Target, a DinB family protein from an unclassified Hymenobacter: MNHEKTIVDLILSQFEGKVQQTTAVFTALGAEAAQVPVAPDRNTVGYLLGHLVAVHDKLLEGLSLGERLHPEWDGLFLAPQQAGAAYPPYQELLAAWQQVNAALVAGFATLSVADWLTKHAYVSDADFAHEPHRNKLNLLLSRTGHLFHHGGQLALVKR

Starting binder, a 123-residue nanobody: QVQLQESGGGLVQAGGSLRLSCTASGRTFSINAMGWFRQAPGKDREFVAAIDWDDGYTDNAGSVKGRFTISRDNAKNTVYLQMNSLKPEDTAVYYCAAGSGYGWDGEGEYQYWGQGTQVTVSS

The predicted pose of the binder on its target:
């Protein structure tokens, strides 16, 4: 048994499983929940959907798995929620969520164990020499934690 | 363990500017994000801003959007909070935080905290 491959596969399964769960949650909430905040004075369901799309879209770039699919949304969703802003429709964001995550999962199949331990796109060679933990696997772990964090917020939304 | 040292607090007139610094030392490989939280007298501690160490993504509380800017100096393991257009309601103890930082605004996602630095904005 290759222990390194087993460890990588366990980490990938956590990300992929949570993407599936989160997709089901957004689908069940539907567009009529888009303006519902997850708690008083906190972000809405629709904003969190767009935010997760943008974060996962940047992850494509960070893992060098292809071109950004929705870079035009960074100004809206990699910035604080803006009262009165015109966000894309919920169903458009949900389709993008599925598109971006499908691209990520397809890309994961192209990376070897050794590839996962190489630097990610956002760290320089000089910094990586001093911070070798700033590899692709660590980047995926941090975004998996980010997904679980928002998943916990979404779980509290009443229907 | 990670140790955080804040500096740059003080007294400033409304409309003024201040720059806070926080330097991390120790086992810094455990840091995914660093950020700033603040606590005014009699209030809960609240999120101010955070920066992701990997991709440089920044997040700011709506109450400081456009006025405060967080940045990082990778070589010094230091984060900065540039505070412009300060208002009396910005008066608080400002805490540097570091750790997992998932969601960036989640106070419970930060494992290491500084002792805080006082910012007082006079009217």

The site combined helical target residues, including Lys58, Leu78, Arg143, His146 and His149, with loop residues such as Tyr122, His133 and Arg134. At the start, the binder's CDR2 aspartates paired with the two arginines, while CDR3 lay against His146 and His149. Numbering is sequential along each chain and follows no antibody scheme. All structures and binding effects came from computation, not experiment. Each round modified the best binder so far, called the parent.

Round 1 set Gly106Val against the parent, and predicted binding favored the parent by a wide margin. This CDR3 glycine had no steady target contact, yet the valine variant could not be placed reliably. The loop may have needed a backbone shape that a branched side chain resists.

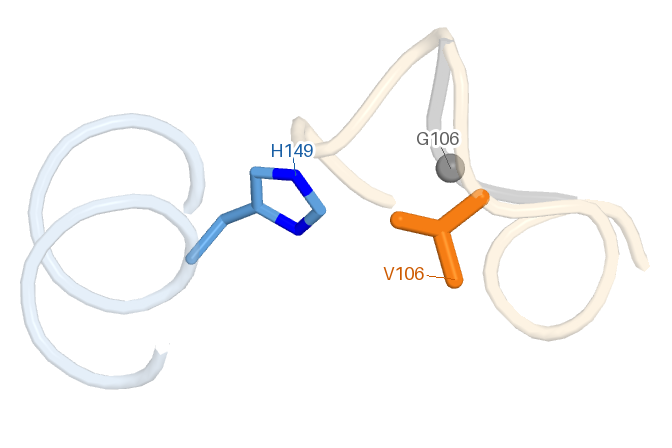
Gly106Val laid onto the parent's pose near target His149, with the old side chain gray, the new one orange and target residues blue. In every panel, a dashed line is a polar contact in that particular model; the text counts only contacts that most of the models share.

After Asp59Gly in round 2, predicted binding improved, and the variant became the parent. This CDR2 position only grazed target Pro80 before and after. Elsewhere, binder Asp54 traded a hydrogen bond to target His120 for a salt bridge with Arg143. Binder Trp104 gained a hydrogen bond to the target's Leu78 backbone, and binder Glu109 paired with target Arg42. Removing the side chain probably let neighboring loops settle differently.

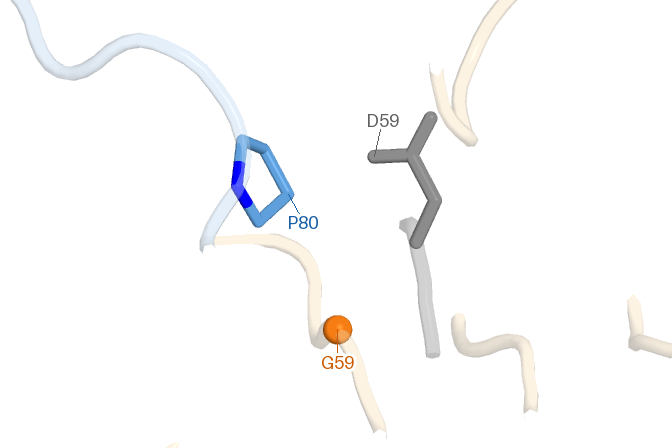
Asp59Gly beside target Pro80.

Carrying Ser100Gly and Glu109Asn in CDR3, the round 3 binder was predicted to attach far more firmly, and both replacements were kept. Position 100 had no steady contact either way. Asn109 gave up the glutamate's salt bridge to target Arg42 and merely brushed His149. Binder Tyr102 moved from target Gly145 and His149 onto His51, and binder Asn32 settled against target Ser142. This suggested a rearranged CDR3, though the round did not separate the two replacements.

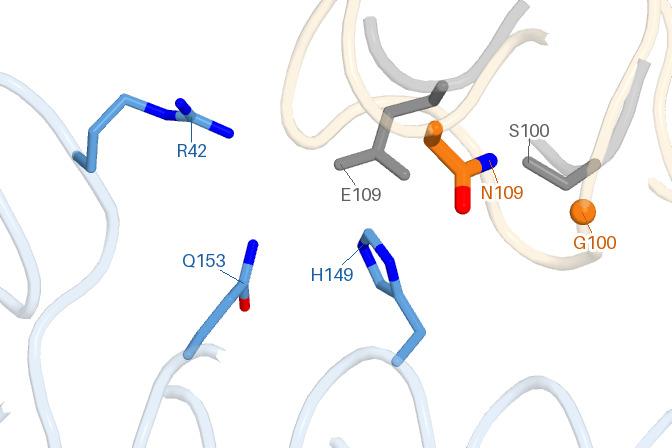
Ser100Gly and Glu109Asn with target Arg42, His149 and Gln153.

Introducing Asp55Asn and Gly59Glu in round 4 sharply lowered predicted binding, so the parent stayed. In CDR2, Asp55 had rested against target Lys58 and Tyr122 and formed a salt bridge with Arg143. The variant had no dependable pose. Losing that charge, adding a side chain near target Pro80, or both could have been responsible.

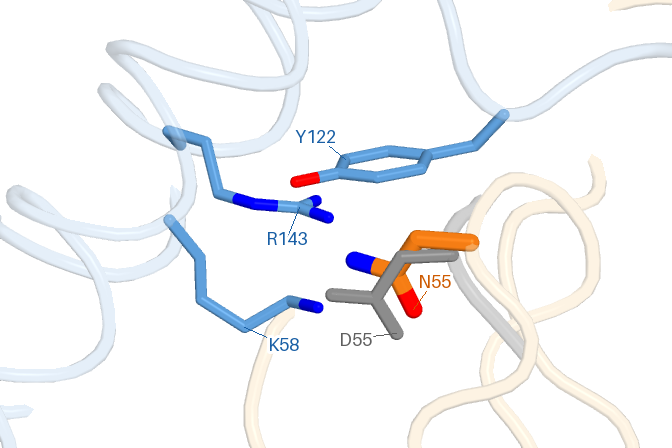
Asp55Asn with target Lys58, Tyr122 and Arg143.

Gly108Thr, in round 5, appeared beneficial to modelled binding and was carried forward. The CDR3 glycine had skimmed target His149, and threonine added only a light touch on Arg42. However, binder Asp105 gained a salt bridge with target Arg42 and a hydrogen bond to Asn43, while binder Trp104 gained packing against target Ala79. Threonine may have helped by steadying the loop that presented them.

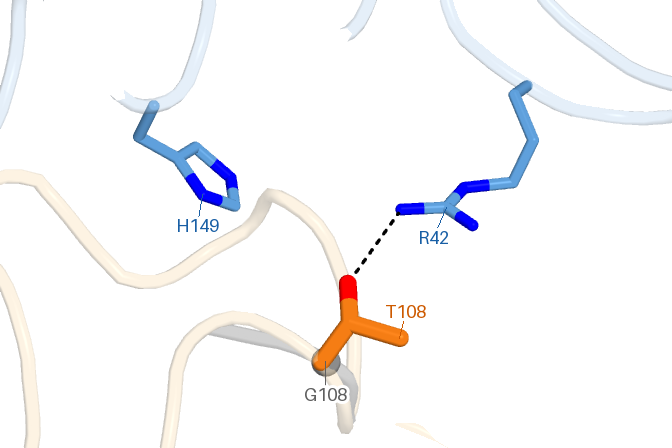
Gly108Thr near target Arg42 and His149.

The computed verdict on Tyr57Ala with Asn109Ser in round 6 was roughly steady binding, and the parent was retained. Alanine lost the CDR2 tyrosine's contact with target Leu78, while serine, like asparagine, only brushed target His149. Binder Tyr102 gained a hydrogen bond to target Arg143 and packing against His146, and binder Trp104 bonded to target Tyr47. These gains may have offset the missing ring.

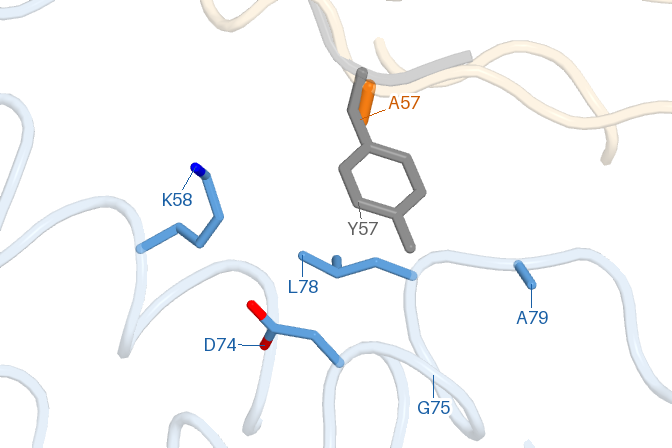
Tyr57Ala with target Lys58, Asp74, Gly75, Leu78 and Ala79.

Round 7 compared Asp105Tyr with the parent, which kept its place with a large predicted advantage. Asp105 had tied CDR3 to the target through a salt bridge and backbone hydrogen bond with Arg42, hydrogen bonds to Asn43, His149 and Gln153, and packing against His150. Tyrosine instead reached the target's Leu78 backbone, Ala79 and Pro80, and the pose shifted. A bulky neutral ring apparently could not stand in for a compact carboxylate in that polar cluster.

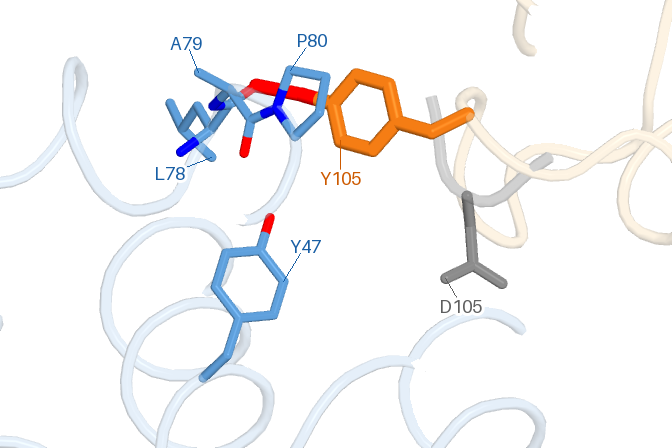
Asp105Tyr with target Tyr47, Leu78, Ala79 and Pro80, the parent laid onto the new pose.

After Asp55Glu in round 8, predicted binding deteriorated greatly, and the replacement was dropped. Glutamate kept the contacts with target Lys58 and Tyr122 and the salt bridge to Arg143. The pose moved, however, and binder Asn32 and Asp54 lost their hydrogen bonds to target Ser142. Since the charge was unchanged, the extra methylene probably pushed the binder out of register.

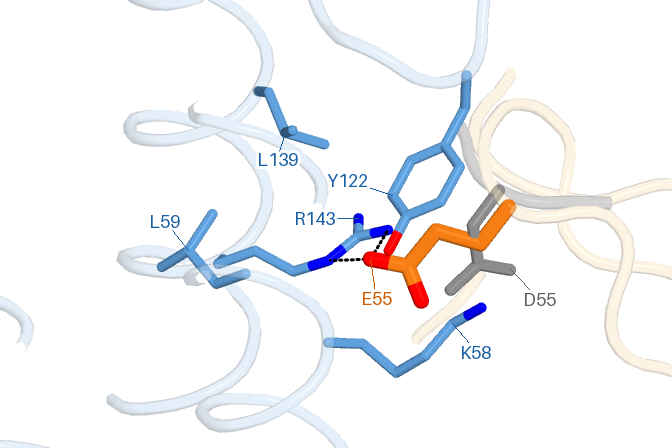
Asp55Glu with target Lys58, Leu59, Tyr122, Leu139 and Arg143.

With Tyr57Arg, the round 9 binder was expected to attach far less firmly and was set aside. Arginine still lay against target Leu78 but brought a positive charge close to target Arg143. Binder Asn32 and Asp54 again lost their bonds to target Ser142. Repulsion seemed a likelier cause than loss of the ring, since alanine had been tolerated alongside Asn109Ser.

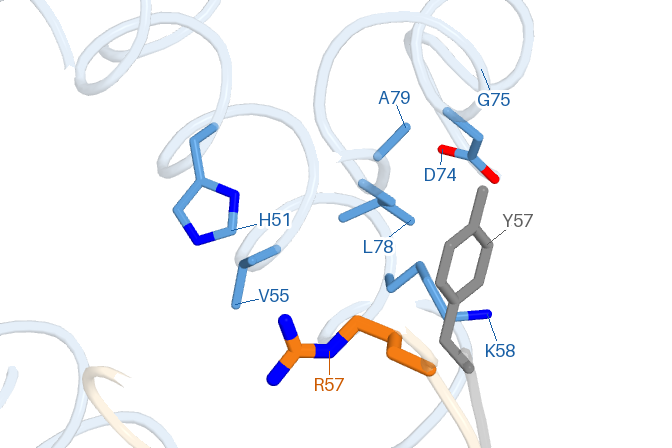
Tyr57Arg among target residues including His51, Val55, Lys58 and Leu78.

Introducing Gly59Met in round 10 lowered computed binding steeply, so glycine stayed. Methionine packed against target Pro80, which glycine had hardly reached, but binder Asp105 lost its salt bridge and backbone hydrogen bond to target Arg42. Filling this space apparently cost better contacts elsewhere, consistent with glycine's earlier advantage over aspartate.

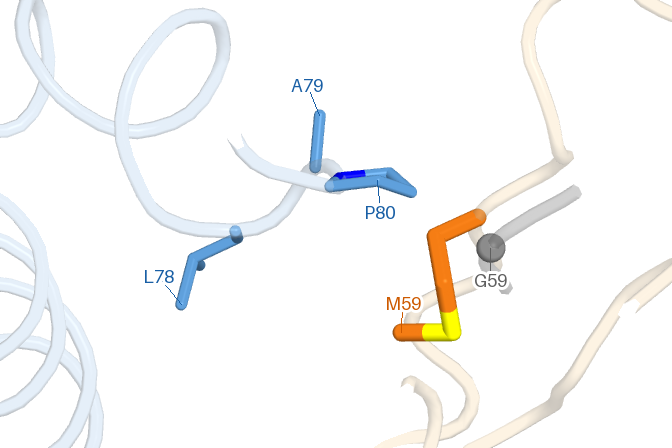
Gly59Met beside target Leu78, Ala79 and Pro80.

For Tyr102Arg in round 11, the predicted verdict was much worse binding, and the parent stood. The CDR3 tyrosine had nestled among target His51, Val55, Leu78 and Arg143. Arginine lost that packing and set its charge near Arg143, a plausible mismatch for a patch both partly nonpolar and already positive.

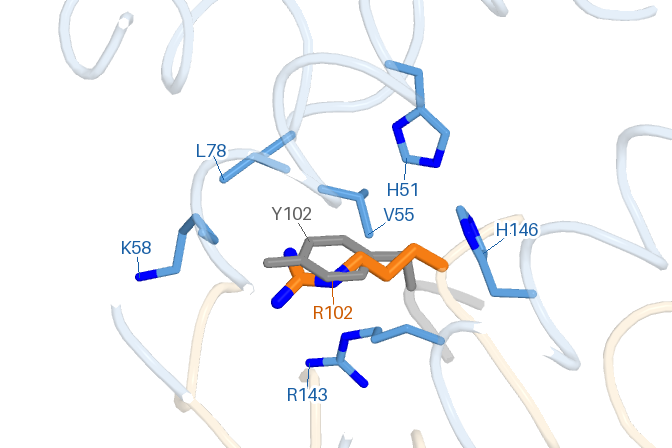
Tyr102Arg with target His51, Val55, Lys58, Leu78, Arg143 and His146.

Round 12 weighed Tyr102His against the parent, and the modelled advantage went strongly to the parent, which was kept. Histidine contacted target Val55 and His146 but did not reproduce the packing against His51, Leu78 and Arg143. Binder Asp105 also lost its salt bridge to target Arg42. The smaller, more polar ring probably covered the patch too poorly.

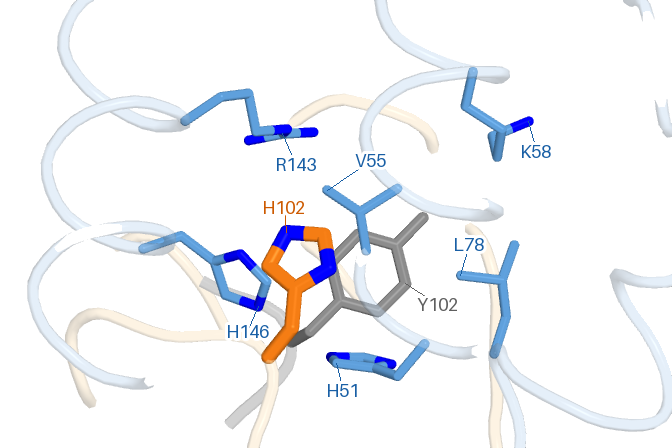
Tyr102His with target His51, Val55, Lys58, Leu78, Arg143 and His146.

After Asp52Asn and Asp105Gln in round 13, predicted binding deteriorated severely, and neither was kept. In CDR2, Asn52 only grazed target Arg143, where aspartate had made a salt bridge. Gln105 exchanged the aspartate's polar network for faint contact with target Asp41 and Arg42. Neutral amides seemed poor substitutes for acids facing arginines, although each replacement's share was unresolved.

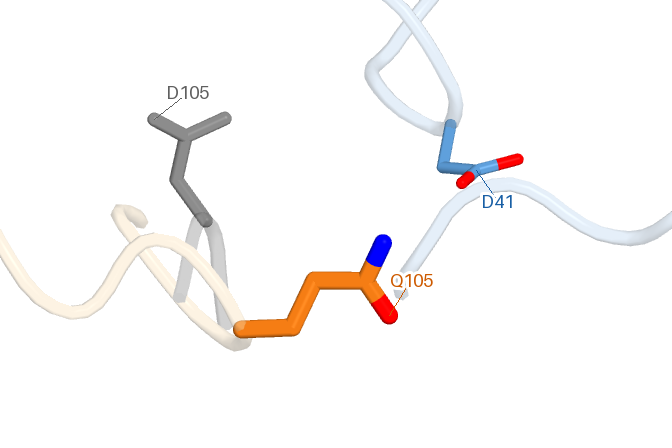
Asp105Gln near target Asp41, the parent laid onto the new pose.

Carrying Asn109Glu, the round 14 binder was predicted to attach less firmly, so asparagine stayed. The restored glutamate lay more fully against target His149 but did not recover its earlier salt bridge with Arg42. Binder Tyr102 gained a hydrogen bond to target Arg143. The contacts did not explain the decline.

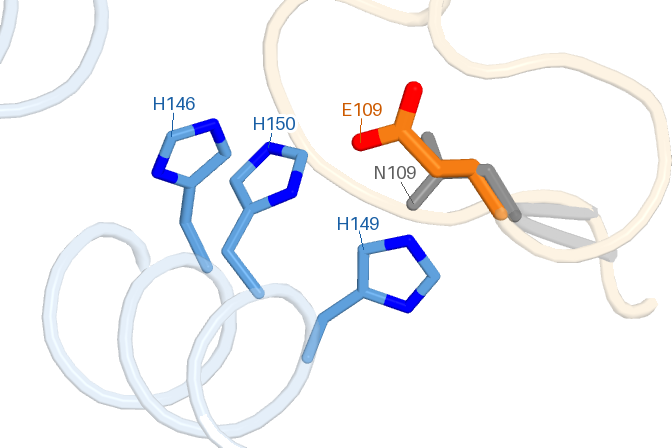
Asn109Glu with target His146, His149 and His150.

Introducing Asp52Trp and Asp105Ser in round 15 greatly lowered expected binding, and the parent remained. Neither new residue held a steady contact, so their salt bridges to target Arg143 and Arg42 disappeared, as did the bonds from binder Asn32 and Asp54 to target Ser142. As in round 13, losing both acids was the likely cause, with their individual effects unknown.

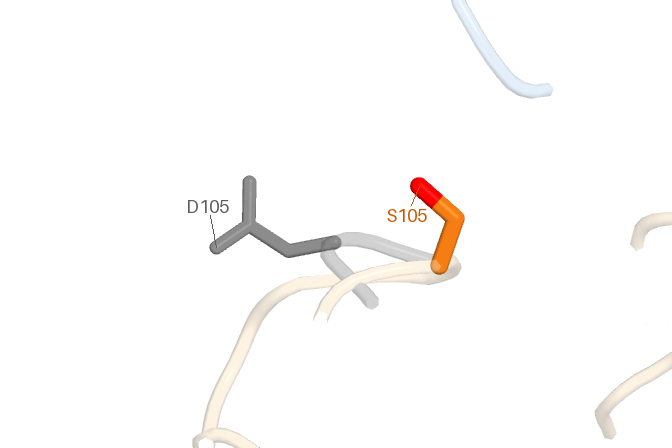
Asp105Ser, the parent laid onto the new pose, with no target residue close enough to draw.

The best design was the round 5 variant, carrying Asp59Gly, Ser100Gly, Gly108Thr and Glu109Asn. Its interface was modelled confidently, and its predicted binding was far better than the starting binder's.

Final sequence: QVQLQESGGGLVQAGGSLRLSCTASGRTFSINAMGWFRQAPGKDREFVAAIDWDDGYTGNAGSVKGRFTISRDNAKNTVYLQMNSLKPEDTAVYYCAAGGGYGWDGETNYQYWGQGTQVTVSS

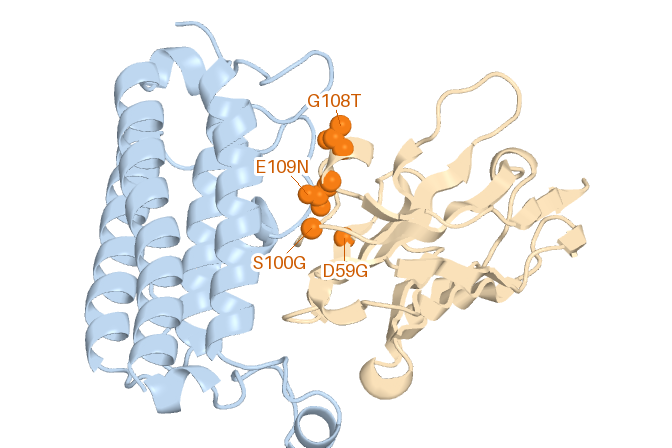
The final complex, with the target pale blue, the binder pale orange and side chains that differ from the start as orange spheres.

Overall, the predictions favored short acidic side chains facing the target's arginines: binder Asp52, Asp54 and Asp55 around target Arg143, and binder Asp105 at target Arg42 and its polar neighbors. They also favored tyrosine at binder position 102, over target His51, Val55 and Leu78. Binder Trp104 covered target Leu78 to Pro80, though it, like Asp54, was never replaced. The gains came at binder positions with little direct contact in the final design: glycine at 59, threonine at 108, and asparagine at 109, introduced with glycine at 100. The predictions disfavored positive charge near target Arg143 and, in the binder, bulk at 59, valine at 106, histidine at 102, a longer acid at 55, and variants that gave up the arginine-facing aspartates.